# Mutations in a minibinder against CzrA

The target was the bacterial HTH-type transcriptional repressor CzrA.

Target sequence: MTQGPERHAIPSDDALALVADRFRALADPLRLRLLRELMDGERSVQELVSRTGILQPSVSKHLAVLRAEGIVLRRPRGASVFYSIADPSVLELCEIVCRGLERRLSGHLEALSRPATRRSARR

Starting binder sequence: SKEERKLLWDLIIALLLGEYIVEESEDEEEKEYTRKAISEILKAYNEGKNEEAQKKIDEFIEWAIKVYMRVEEEQAQ

The two are predicted to dock like this:
């Protein structure tokens, strides 16, 4: 190491791929719904099913995606499995991203709220 | 605030579910219900009527999750 102990602010290609995967895991309405229920603390899989109406195989699949990206922690406890937010800063990240998406999605969905015949020519 | 944070999350969830249903459902009644529900949600939200928006969002999300899962299952077959 002959030089420059300082790192660039720009991540490497491998680090960018990891960041992209993490964002991809957050960009799903069912996964956001599950994270929403975990905001106030740990919940069992059964609680998440009951509170969201999402079927258990789907809850388990989505939690596995979130866990693989380090977003949630899985804690087996007897016959139950509990999940919690692994990194509270994910909630702040999601809030920032959600504000950006809100502007874009609101515009898109307001256009879709009009009769289709008027909107098809203007996309 | 904690309530405003939750409202934003729930709004985004509603908008993502709504976009999916409008684009992917083959049931025109579901699409029209979705368009109307989203329009009412956005009106309340943009007017700063946070409690009204939250109630409309909660009702829509409950219904929309069931539709989302049915449509997703149909496309997997």
């Amino acid at each position: 190491m002959t030089q420059g102990p300082e790192r660039h602010a720009i991540p490497s290609d491998d680090a960018l791929a990891l960041v992209a995967d993490r964002f991809r895991a957050l960009a799903d309405p069912l996964r956001l719904r599950l994270l929403r229920e975990l905001m106030d603390g740990e919940r069992s899989v059964q609680e998440l099913v009951s509170r969201t109406g999402i079927l258990q195989p789907s809850v388990s699949k989505h939690l596995a995606v979130l866990r693989a990206e380090g977003i949630v922690l899985r804690r087996p406890r007897g016959a139950s499995v509990f999940y919690s937010i692994a990194d509270p800063s994910v909630l702040e990240l999601c809030e920032i991203v959600c504000r950006g998406l809100e502007r874009r999605l609101s515009g898109h969905l307001e256009a879709l709220s009009r009769p289709a015949t008027r909107r098809s020519a203007r996309r | 605030s904690k309530e405003e944070r939750k409202l934003l999350w729930d709004l985004i969830i509603a908008l993502l579910l709504g976009e999916y249903i409008v684009e992917e459902s083959e049931d025109e009644e579901e699409k029209e219900y979705t368009r109307k529900a989203i329009s009412e949600i956005l009106k309340a939200y943009n007017e700063g009527k946070n409690e009204e928006a939250q109630k409309k969002i909660d009702e829509f999300i409950e219904w929309a999750i069931k539709v989302y899962m049915r449509v997703e299952e149909e496309q997997a077959q």

All structures and binding outcomes described here were predicted by computation, and none came from an experiment.

## Lys2Phe and Ser39Lys

The first design put phenylalanine in place of the binder's Lys2, which formed a salt bridge with target Asp40, and lysine in place of Ser39, which grazed target Ser113. It ranked about level with its parent, the starting binder, and was not kept. Phe2 only brushed Asp40 and Lys39 found no lasting partner, suggesting that the original contacts contributed little.

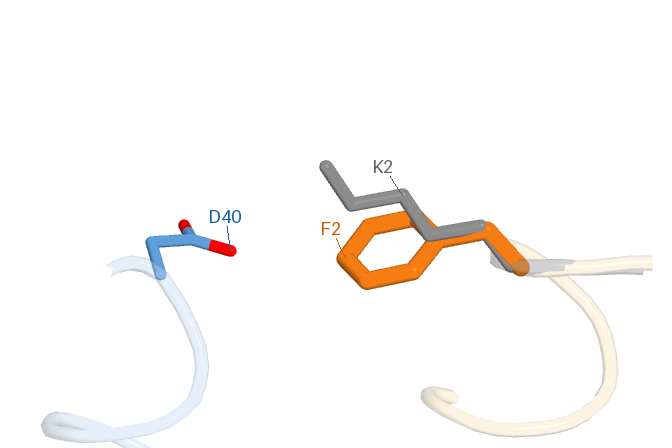
Phenylalanine in place of Lys2 beside target Asp40, with the old side chain gray, the new one orange and the target blue. These views use one predicted model apiece and draw its polar contacts as dashes; the text follows the consensus of the predictions, so the two can differ.

## Lys6Asn, Trp9Tyr, Asn46His and Ile65Glu

This design had asparagine in place of Lys6, tyrosine in place of Trp9, histidine in place of Asn46 and glutamate in place of Ile65. On the target, Lys6 had met Arg36 and Asp40, Trp9 a largely hydrophobic pocket, Asn46 the edge of Glu110, and Ile65 Leu30, Arg33 and Ile54.

Predicted binding was far worse, and the binder could not be placed reliably. Added polarity at two packing positions was a plausible but untested cause.

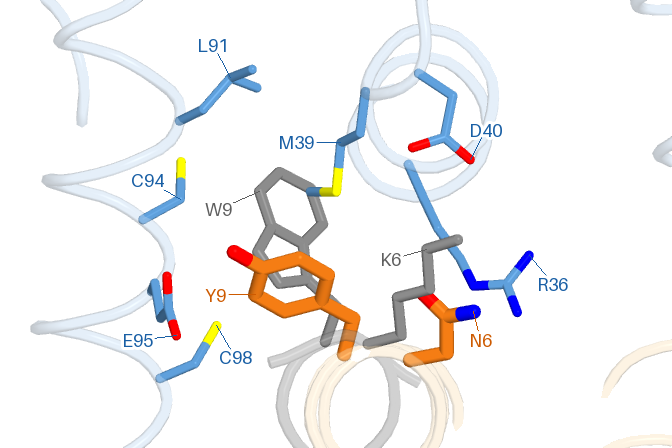
Tyrosine in place of Trp9 and asparagine in place of Lys6, with target Arg36, Met39, Asp40 and Cys94.

## Trp9Phe

Phenylalanine was tried in place of Trp9, whose pocket comprised target Leu32, Leu35, Arg36, Met39, Leu91 and Cys94. The ranking hardly moved, and tryptophan stayed. The smaller ring gave up Leu35 and Leu91 but reached target Cys98, so the pocket apparently accepted either aromatic group.

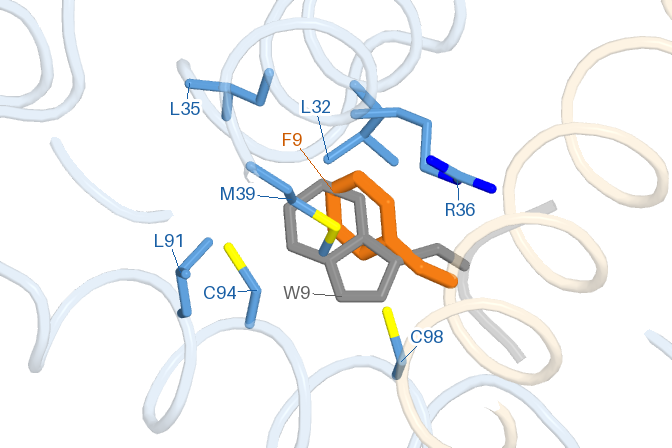
Phenylalanine in place of Trp9 among target Leu32, Leu35, Arg36, Met39, Leu91, Cys94 and Cys98.

## Ile12Leu, Leu42Phe, Ile65Ala and Tyr68His

Leucine in place of Ile12 and phenylalanine in place of Leu42 accompanied alanine in place of Ile65 and histidine in place of Tyr68. Ile12 had touched target Cys98, Leu101 and Glu102, and Leu42 target Ser106 and Glu110. The other two covered the patch around target Leu30.

The design ranked far lower. In a shifted pose, Leu12 met target Leu32 and Cys98, Phe42 met Leu105, His68 kept only Leu30, and Ala65 scarcely reached it. Thinner packing by the third helix may have contributed.

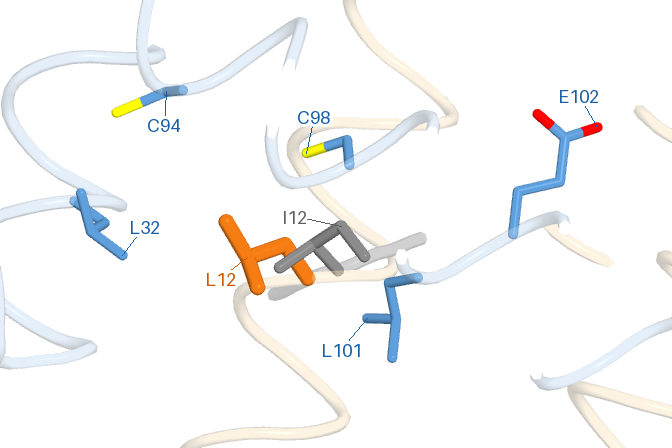
Leucine in place of Ile12, with target Leu32, Cys98, Leu101 and Glu102.

## Arg5Lys, Asp10Glu, Arg35Lys and Met69Lys

Lysine went in place of Arg5, Arg35 and Met69, and glutamate in place of Asp10. Their target partners had been Glu95 for Arg5, Leu112 and Ser113 for Arg35, Ile54 and Leu55 for Met69, and Arg36, through a salt bridge, for Asp10.

The combination was computed to be highly unfavorable and gave no dependable pose. Three mutations preserved charge, so altered side-chain geometry or the new cation at position 69 could have been responsible.

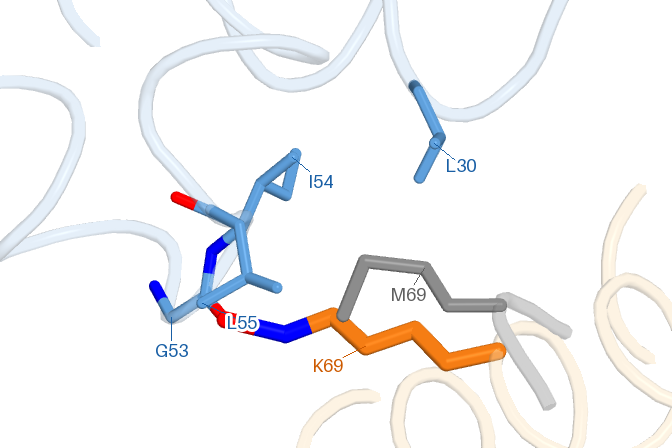
Lysine in place of Met69 near target Leu30, Gly53, Ile54 and Leu55.

## Ile13Gln, Glu19Asp, Arg35Lys and Ile61Val

The binder received glutamine in place of Ile13, aspartate in place of Glu19, lysine in place of Arg35 and valine in place of Ile61. On the target, Ile13 had rested against Leu32 and Arg33, Glu19 against His108, and Arg35 against Leu112 and Ser113, while Ile61 skimmed Arg33.

It was predicted to bind much worse. Gln13 hydrogen-bonded to the target's Pro29 backbone and Asp19 to His108, but position 13 lost Leu32 and position 35 lost a hydrogen bond to the Leu112 backbone. Polar groups must shed water to bind, so the new bonds may have been poor compensation.

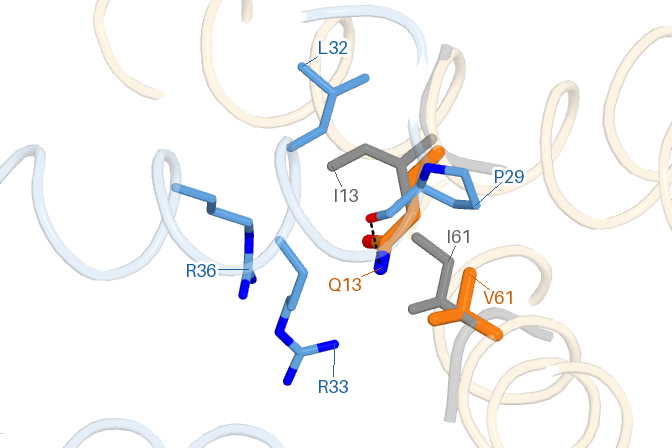
Glutamine in place of Ile13 and valine in place of Ile61, with target Pro29, Leu32 and Arg33.

## Asp10Pro

Proline stood in place of Asp10, the salt-bridge partner of target Arg36. The design ranked far below the parent, with no trustworthy pose. Proline has neither a charge nor a backbone amide hydrogen, so it probably disturbed the first helix as well as removing the ion pair.

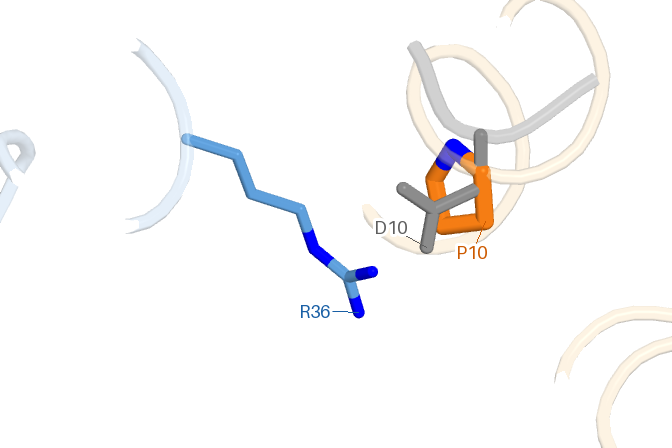
Proline in place of Asp10 beside target Arg36.

## Met69Glu

Glutamate was put in place of Met69, which lay against target Ile54 and Leu55. This design was predicted to bind better and became the parent. Glu69 kept both contacts, added target Leu30, and hydrogen-bonded to the Leu55 backbone and Ser58, although binder Ile65 lost some packing. The carboxylate seemed to suit the donors available where the target's loop entered a helix.

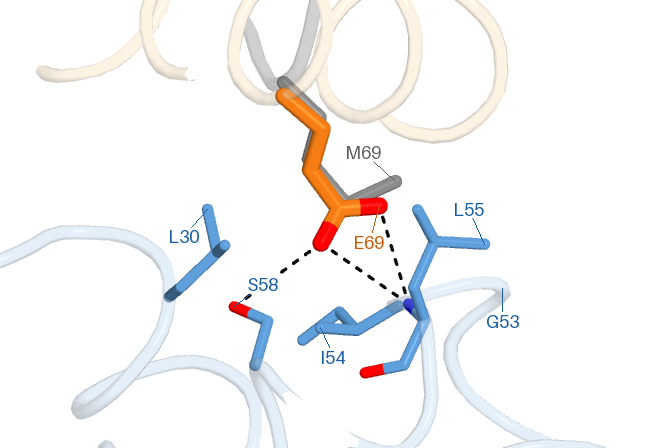
Glutamate in place of Met69, with target Leu30, Ile54, Leu55 and Ser58.

## Asn46Phe

Phenylalanine went in place of Asn46, which had only glanced off target Glu110. The mutation was computed to be roughly neutral, and the parent stood. The ring spread over target Glu102, Leu105, Ser106 and Leu109, but binder Leu15 lost Leu109 and binder Arg35 lost Ser113. Gains and losses may have cancelled.

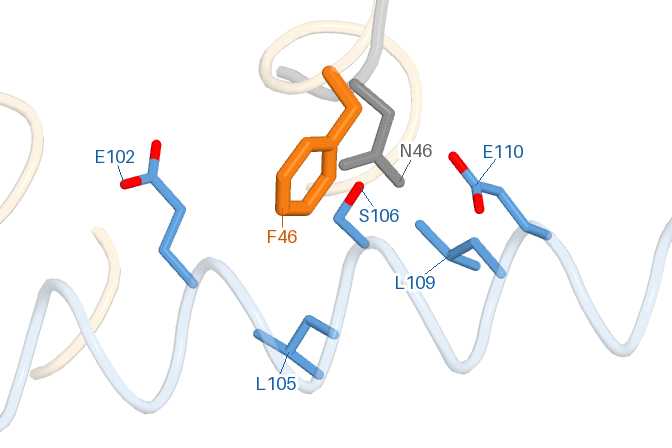
Phenylalanine in place of Asn46, with target Glu102, Leu105, Ser106, Leu109 and Glu110.

## Ile61Lys

The next design had lysine in place of Ile61, a marginal neighbor of target Arg33. It ranked much lower. The new positive charge lay close to that arginine, making repulsion the likely cause, even at a position that had offered little contact.

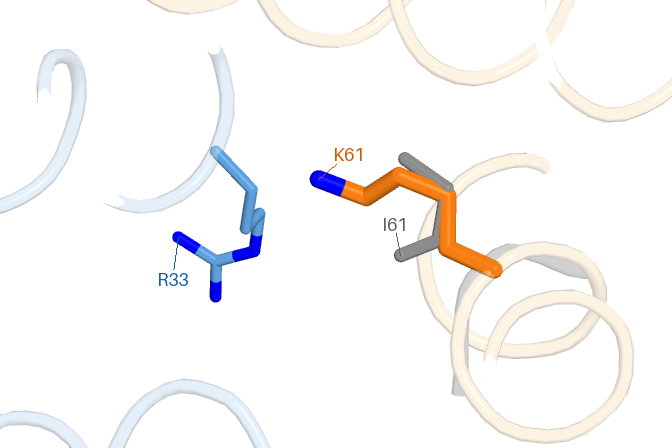
Lysine in place of Ile61 beside target Arg33.

## Lys2Arg, Trp9Phe, Ile12Val and Asn46Phe

Arginine in place of Lys2 and valine in place of Ile12 came with phenylalanine in place of both Trp9 and Asn46. In the parent, Lys2 and Asn46 only grazed target Asp40 and Glu110 respectively, Trp9 filled its pocket, and Ile12 touched target Cys98.

The design ranked higher, and all four mutations were carried forward. The pose shifted, with Arg2 forming a salt bridge to Asp40, Phe9 occupying the pocket, Val12 meeting Cys98 and Leu101, and Phe46 covering the target helix around Leu105. Each phenylalanine had been neutral alone, so the gain presumably arose from the other mutations or from the combination.

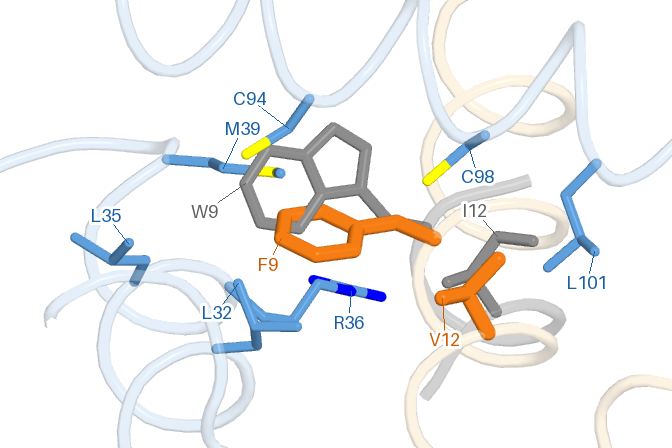
Phenylalanine in place of Trp9 and valine in place of Ile12, with target Leu32, Met39, Cys98 and Leu101.

## Arg5Ile and Asp10Gly

Isoleucine was put in place of Arg5 and glycine in place of Asp10, residues that had formed salt bridges with target Glu95 and Arg36 respectively. The pair was computed to be strongly unfavorable. Ile5 lay against target Met39 and Glu95, but Gly10 hardly reached Arg36, and binder Phe9 lost Leu32. The missing ion pairs and glycine's tendency to loosen helices were both plausible causes.

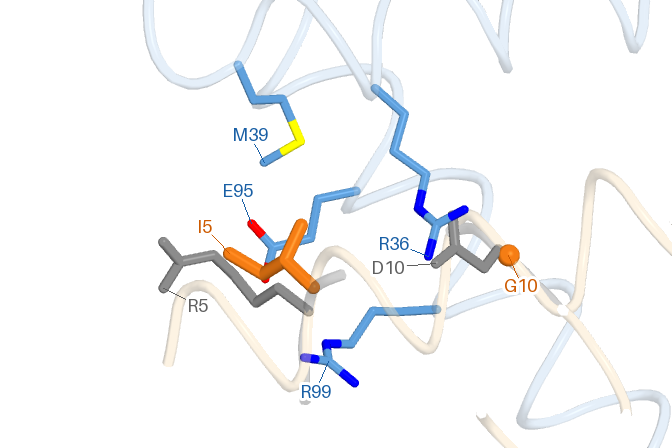
Isoleucine in place of Arg5 and glycine in place of Asp10, with target Arg36, Met39 and Glu95.

## Arg5Phe and Lys6Leu

This design carried phenylalanine in place of Arg5, the partner of target Glu95, and leucine in place of Lys6, which paired with target Asp40 but sat near the like charge of Arg36.

Predicted binding improved, making this the new parent. Phe5 rested on target Met39 and Glu95, Leu6 lay along Arg36, and binder Arg2 gained a hydrogen bond to the Met39 backbone. Nonpolar packing and relief of repulsion probably outweighed the lost salt bridges, though neither mutation was tested alone.

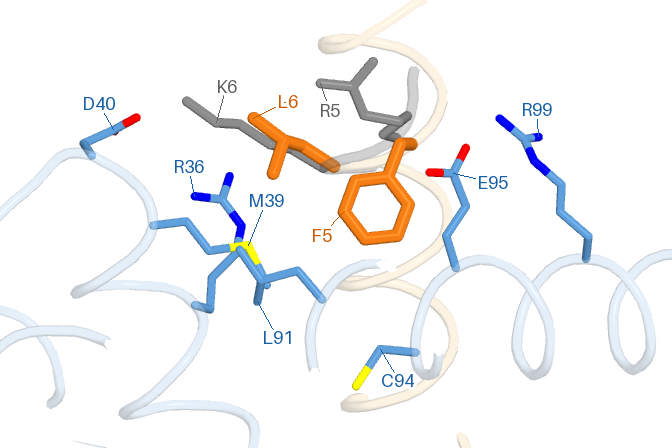
Phenylalanine in place of Arg5 and leucine in place of Lys6, with target Arg36, Met39, Asp40 and Glu95.

## Leu16Met

Methionine was tried in place of Leu16, which touched target Pro29. Predicted binding was essentially unchanged, so leucine remained. Met16 also reached target Ala27, Asp28 and Leu32, but the cost of ordering a flexible side chain may have offset the wider contact.

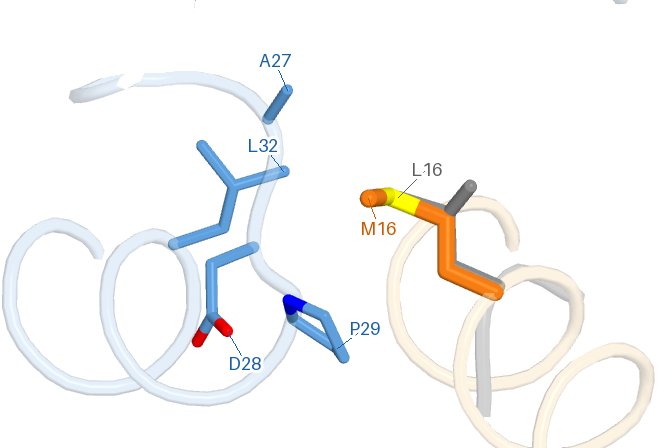
Methionine in place of Leu16, with target Ala27, Asp28, Pro29 and Leu32.

## Phe46Leu and Glu47Ala

Leucine went in place of Phe46, which covered target Glu102, Leu105, Ser106 and Leu109, and alanine in place of Glu47, which had no stable partner. The design ranked alongside the parent and was not adopted. Leu46 retained both leucines, while binder Leu42 gained them and target His108, perhaps compensating for the missing ring.

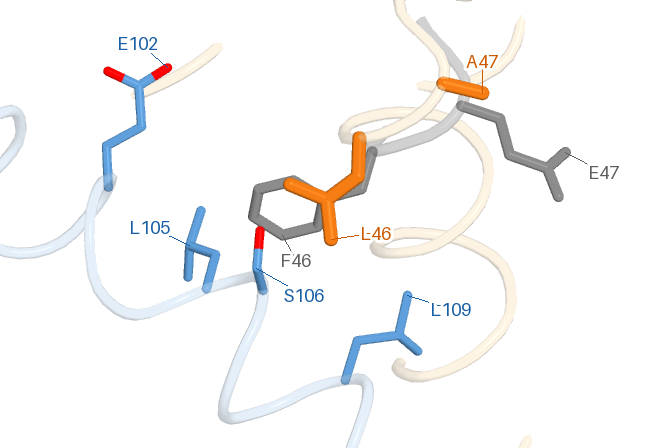
Leucine in place of Phe46 and alanine in place of Glu47, with target Glu102, Leu105, Ser106 and Leu109.

## Phe5Ile, Asp10Pro, Leu16Met and Phe46Trp

The mutations were isoleucine in place of Phe5, proline in place of Asp10, methionine in place of Leu16 and tryptophan in place of Phe46. The old residues' target contacts included Met39, Arg36, Pro29 and Leu105, respectively.

The design was predicted to bind far worse. Ile5 lost Met39, Trp46 merely brushed target Glu102, and the salt bridges from binder positions 2 and 10 disappeared. Proline was the leading suspect, given its earlier effect alone.

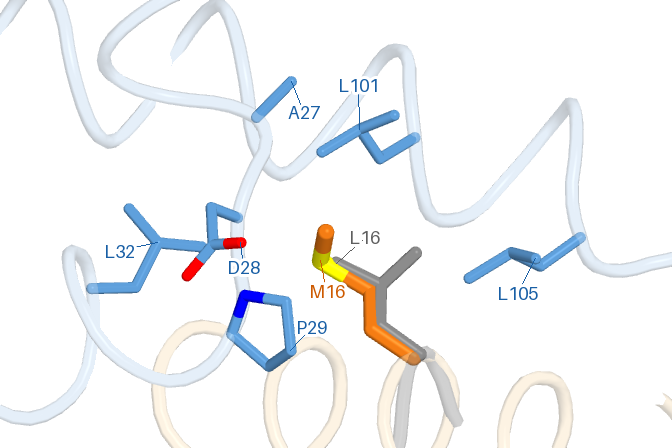
Methionine in place of Leu16 near target Ala27, Asp28, Pro29 and Leu101, with the old binder laid onto the new pose.

## Leu16Ala, Leu17Ala, Phe46Leu and Glu69Ile

Alanine stood in place of Leu16 and Leu17, both neighbors of target Pro29. The design also had leucine in place of Phe46, on the target helix around Leu105, and isoleucine in place of Glu69, which hydrogen-bonded to target Leu55 and Ser58.

It ranked lower. Ala17 still met Pro29, Ala16 scarcely did, and Ile69 kept only target Leu30. Because Leu46 had been tolerated before, the lost hydrogen bonds and reduced cover of Pro29 were the likelier causes.

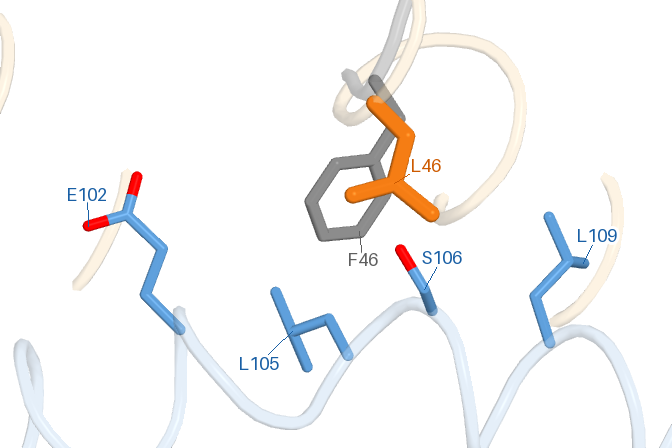
Leucine in place of Phe46, with target Glu102, Leu105, Ser106 and Leu109.

## Arg2Asn and Leu17Tyr

Asparagine was put in place of Arg2, which engaged target Asp40 and the Met39 backbone, and tyrosine in place of Leu17, beside target Pro29. Together they were computed to be very unfavorable. Asn2 made no persistent contact, and although Tyr17 added target Leu30, binder Ile13 lost Arg33 and Glu69 lost its bond to Ser58. Loss of the arginine anchor, crowding by tyrosine, or both could have explained the result.

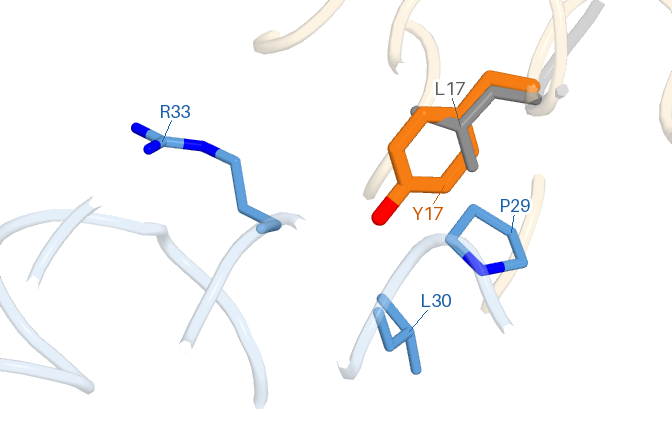
Tyrosine in place of Leu17, with target Pro29, Leu30 and Arg33.

## Phe5Arg, Leu8Arg, Phe46Ile and Tyr68Phe

Arginine in place of Phe5 and Leu8 accompanied isoleucine in place of Phe46 and phenylalanine in place of Tyr68. On the target, Phe5 had touched Met39 and Glu95, Leu8 had met Cys98, Arg99 and Glu102, and Phe46 had covered the Leu105 patch. Tyr68 had hydrogen-bonded to Asp28 while resting on Pro29 and Leu30.

Predicted binding was worse. Arg8 formed salt bridges with Glu95 and Glu102 but approached the positive Arg99. Arg5 lost Met39, Ile46 kept only target Leu109, and Phe68 lacked the hydroxyl for Asp28. The new ion pairs apparently did not repay these costs.

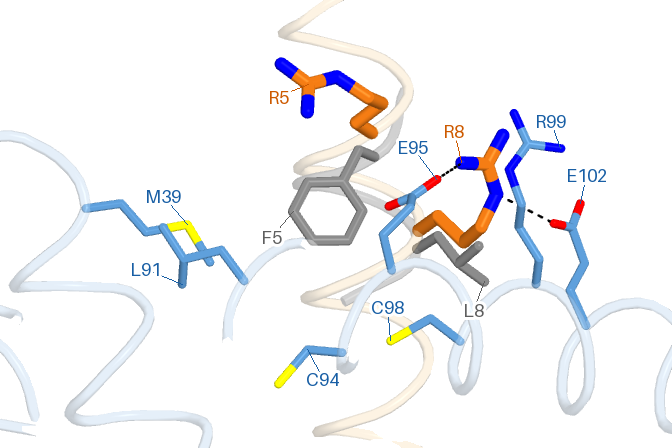
Arginine in place of Leu8 and Phe5, with target Met39, Glu95, Arg99 and Glu102.

## The resulting binder

The best design was the one that introduced Phe5 and Leu6, having inherited Arg2, Phe9, Val12, Phe46 and Glu69. It ranked far above the starting binder, and its interface was predicted with confidence.

Final sequence: SREEFLLLFDLVIALLLGEYIVEESEDEEEKEYTRKAISEILKAYFEGKNEEAQKKIDEFIEWAIKVYERVEEEQAQ

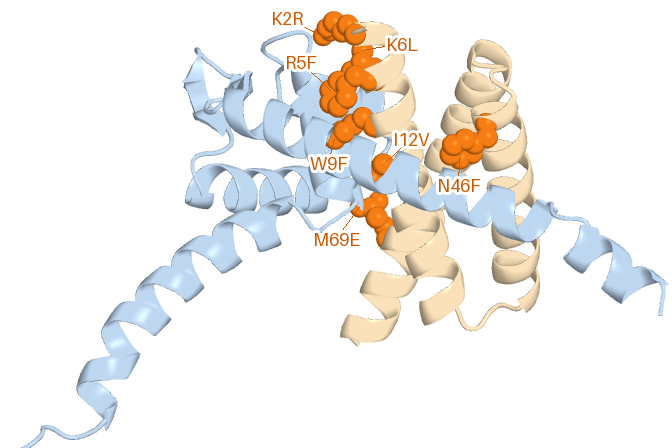
The whole final complex, with the target pale blue, the binder pale orange and side chains that differ from the start as orange spheres.

## What the predictions favored against CzrA

On the binder's first helix, the predictions favored a nonpolar face. Phenylalanine or tryptophan at position 9 filled the pocket by target Leu32, Met39 and Cys94, flanked by binder Phe5, Leu6, Leu8, Val12 and Ile13, while Leu16 and Leu17 covered target Pro29. Two complementary charges bordered this face, with Arg2 meeting target Asp40 and Asp10 meeting target Arg36.

On the second helix, Tyr45 engaged target Glu102, and phenylalanine or leucine at position 46 suited target Leu105 and Leu109. The third helix combined packing with hydrogen bonds: Ile65 lay against target Arg33 and Ile54, Tyr68 bonded to target Asp28, and Glu69 bonded to the target's Leu55 backbone and Ser58. That glutamate was the only mutation computed to be favorable on its own.

The predictions argued most clearly against proline at position 10 and a positive charge at position 61, beside target Arg33. Less directly, combined mutations counted against adding polarity to the nonpolar face, trimming its side chains to alanine, or giving up Arg2, Asp10 or Glu69. Wider contact alone did not ensure better predicted binding.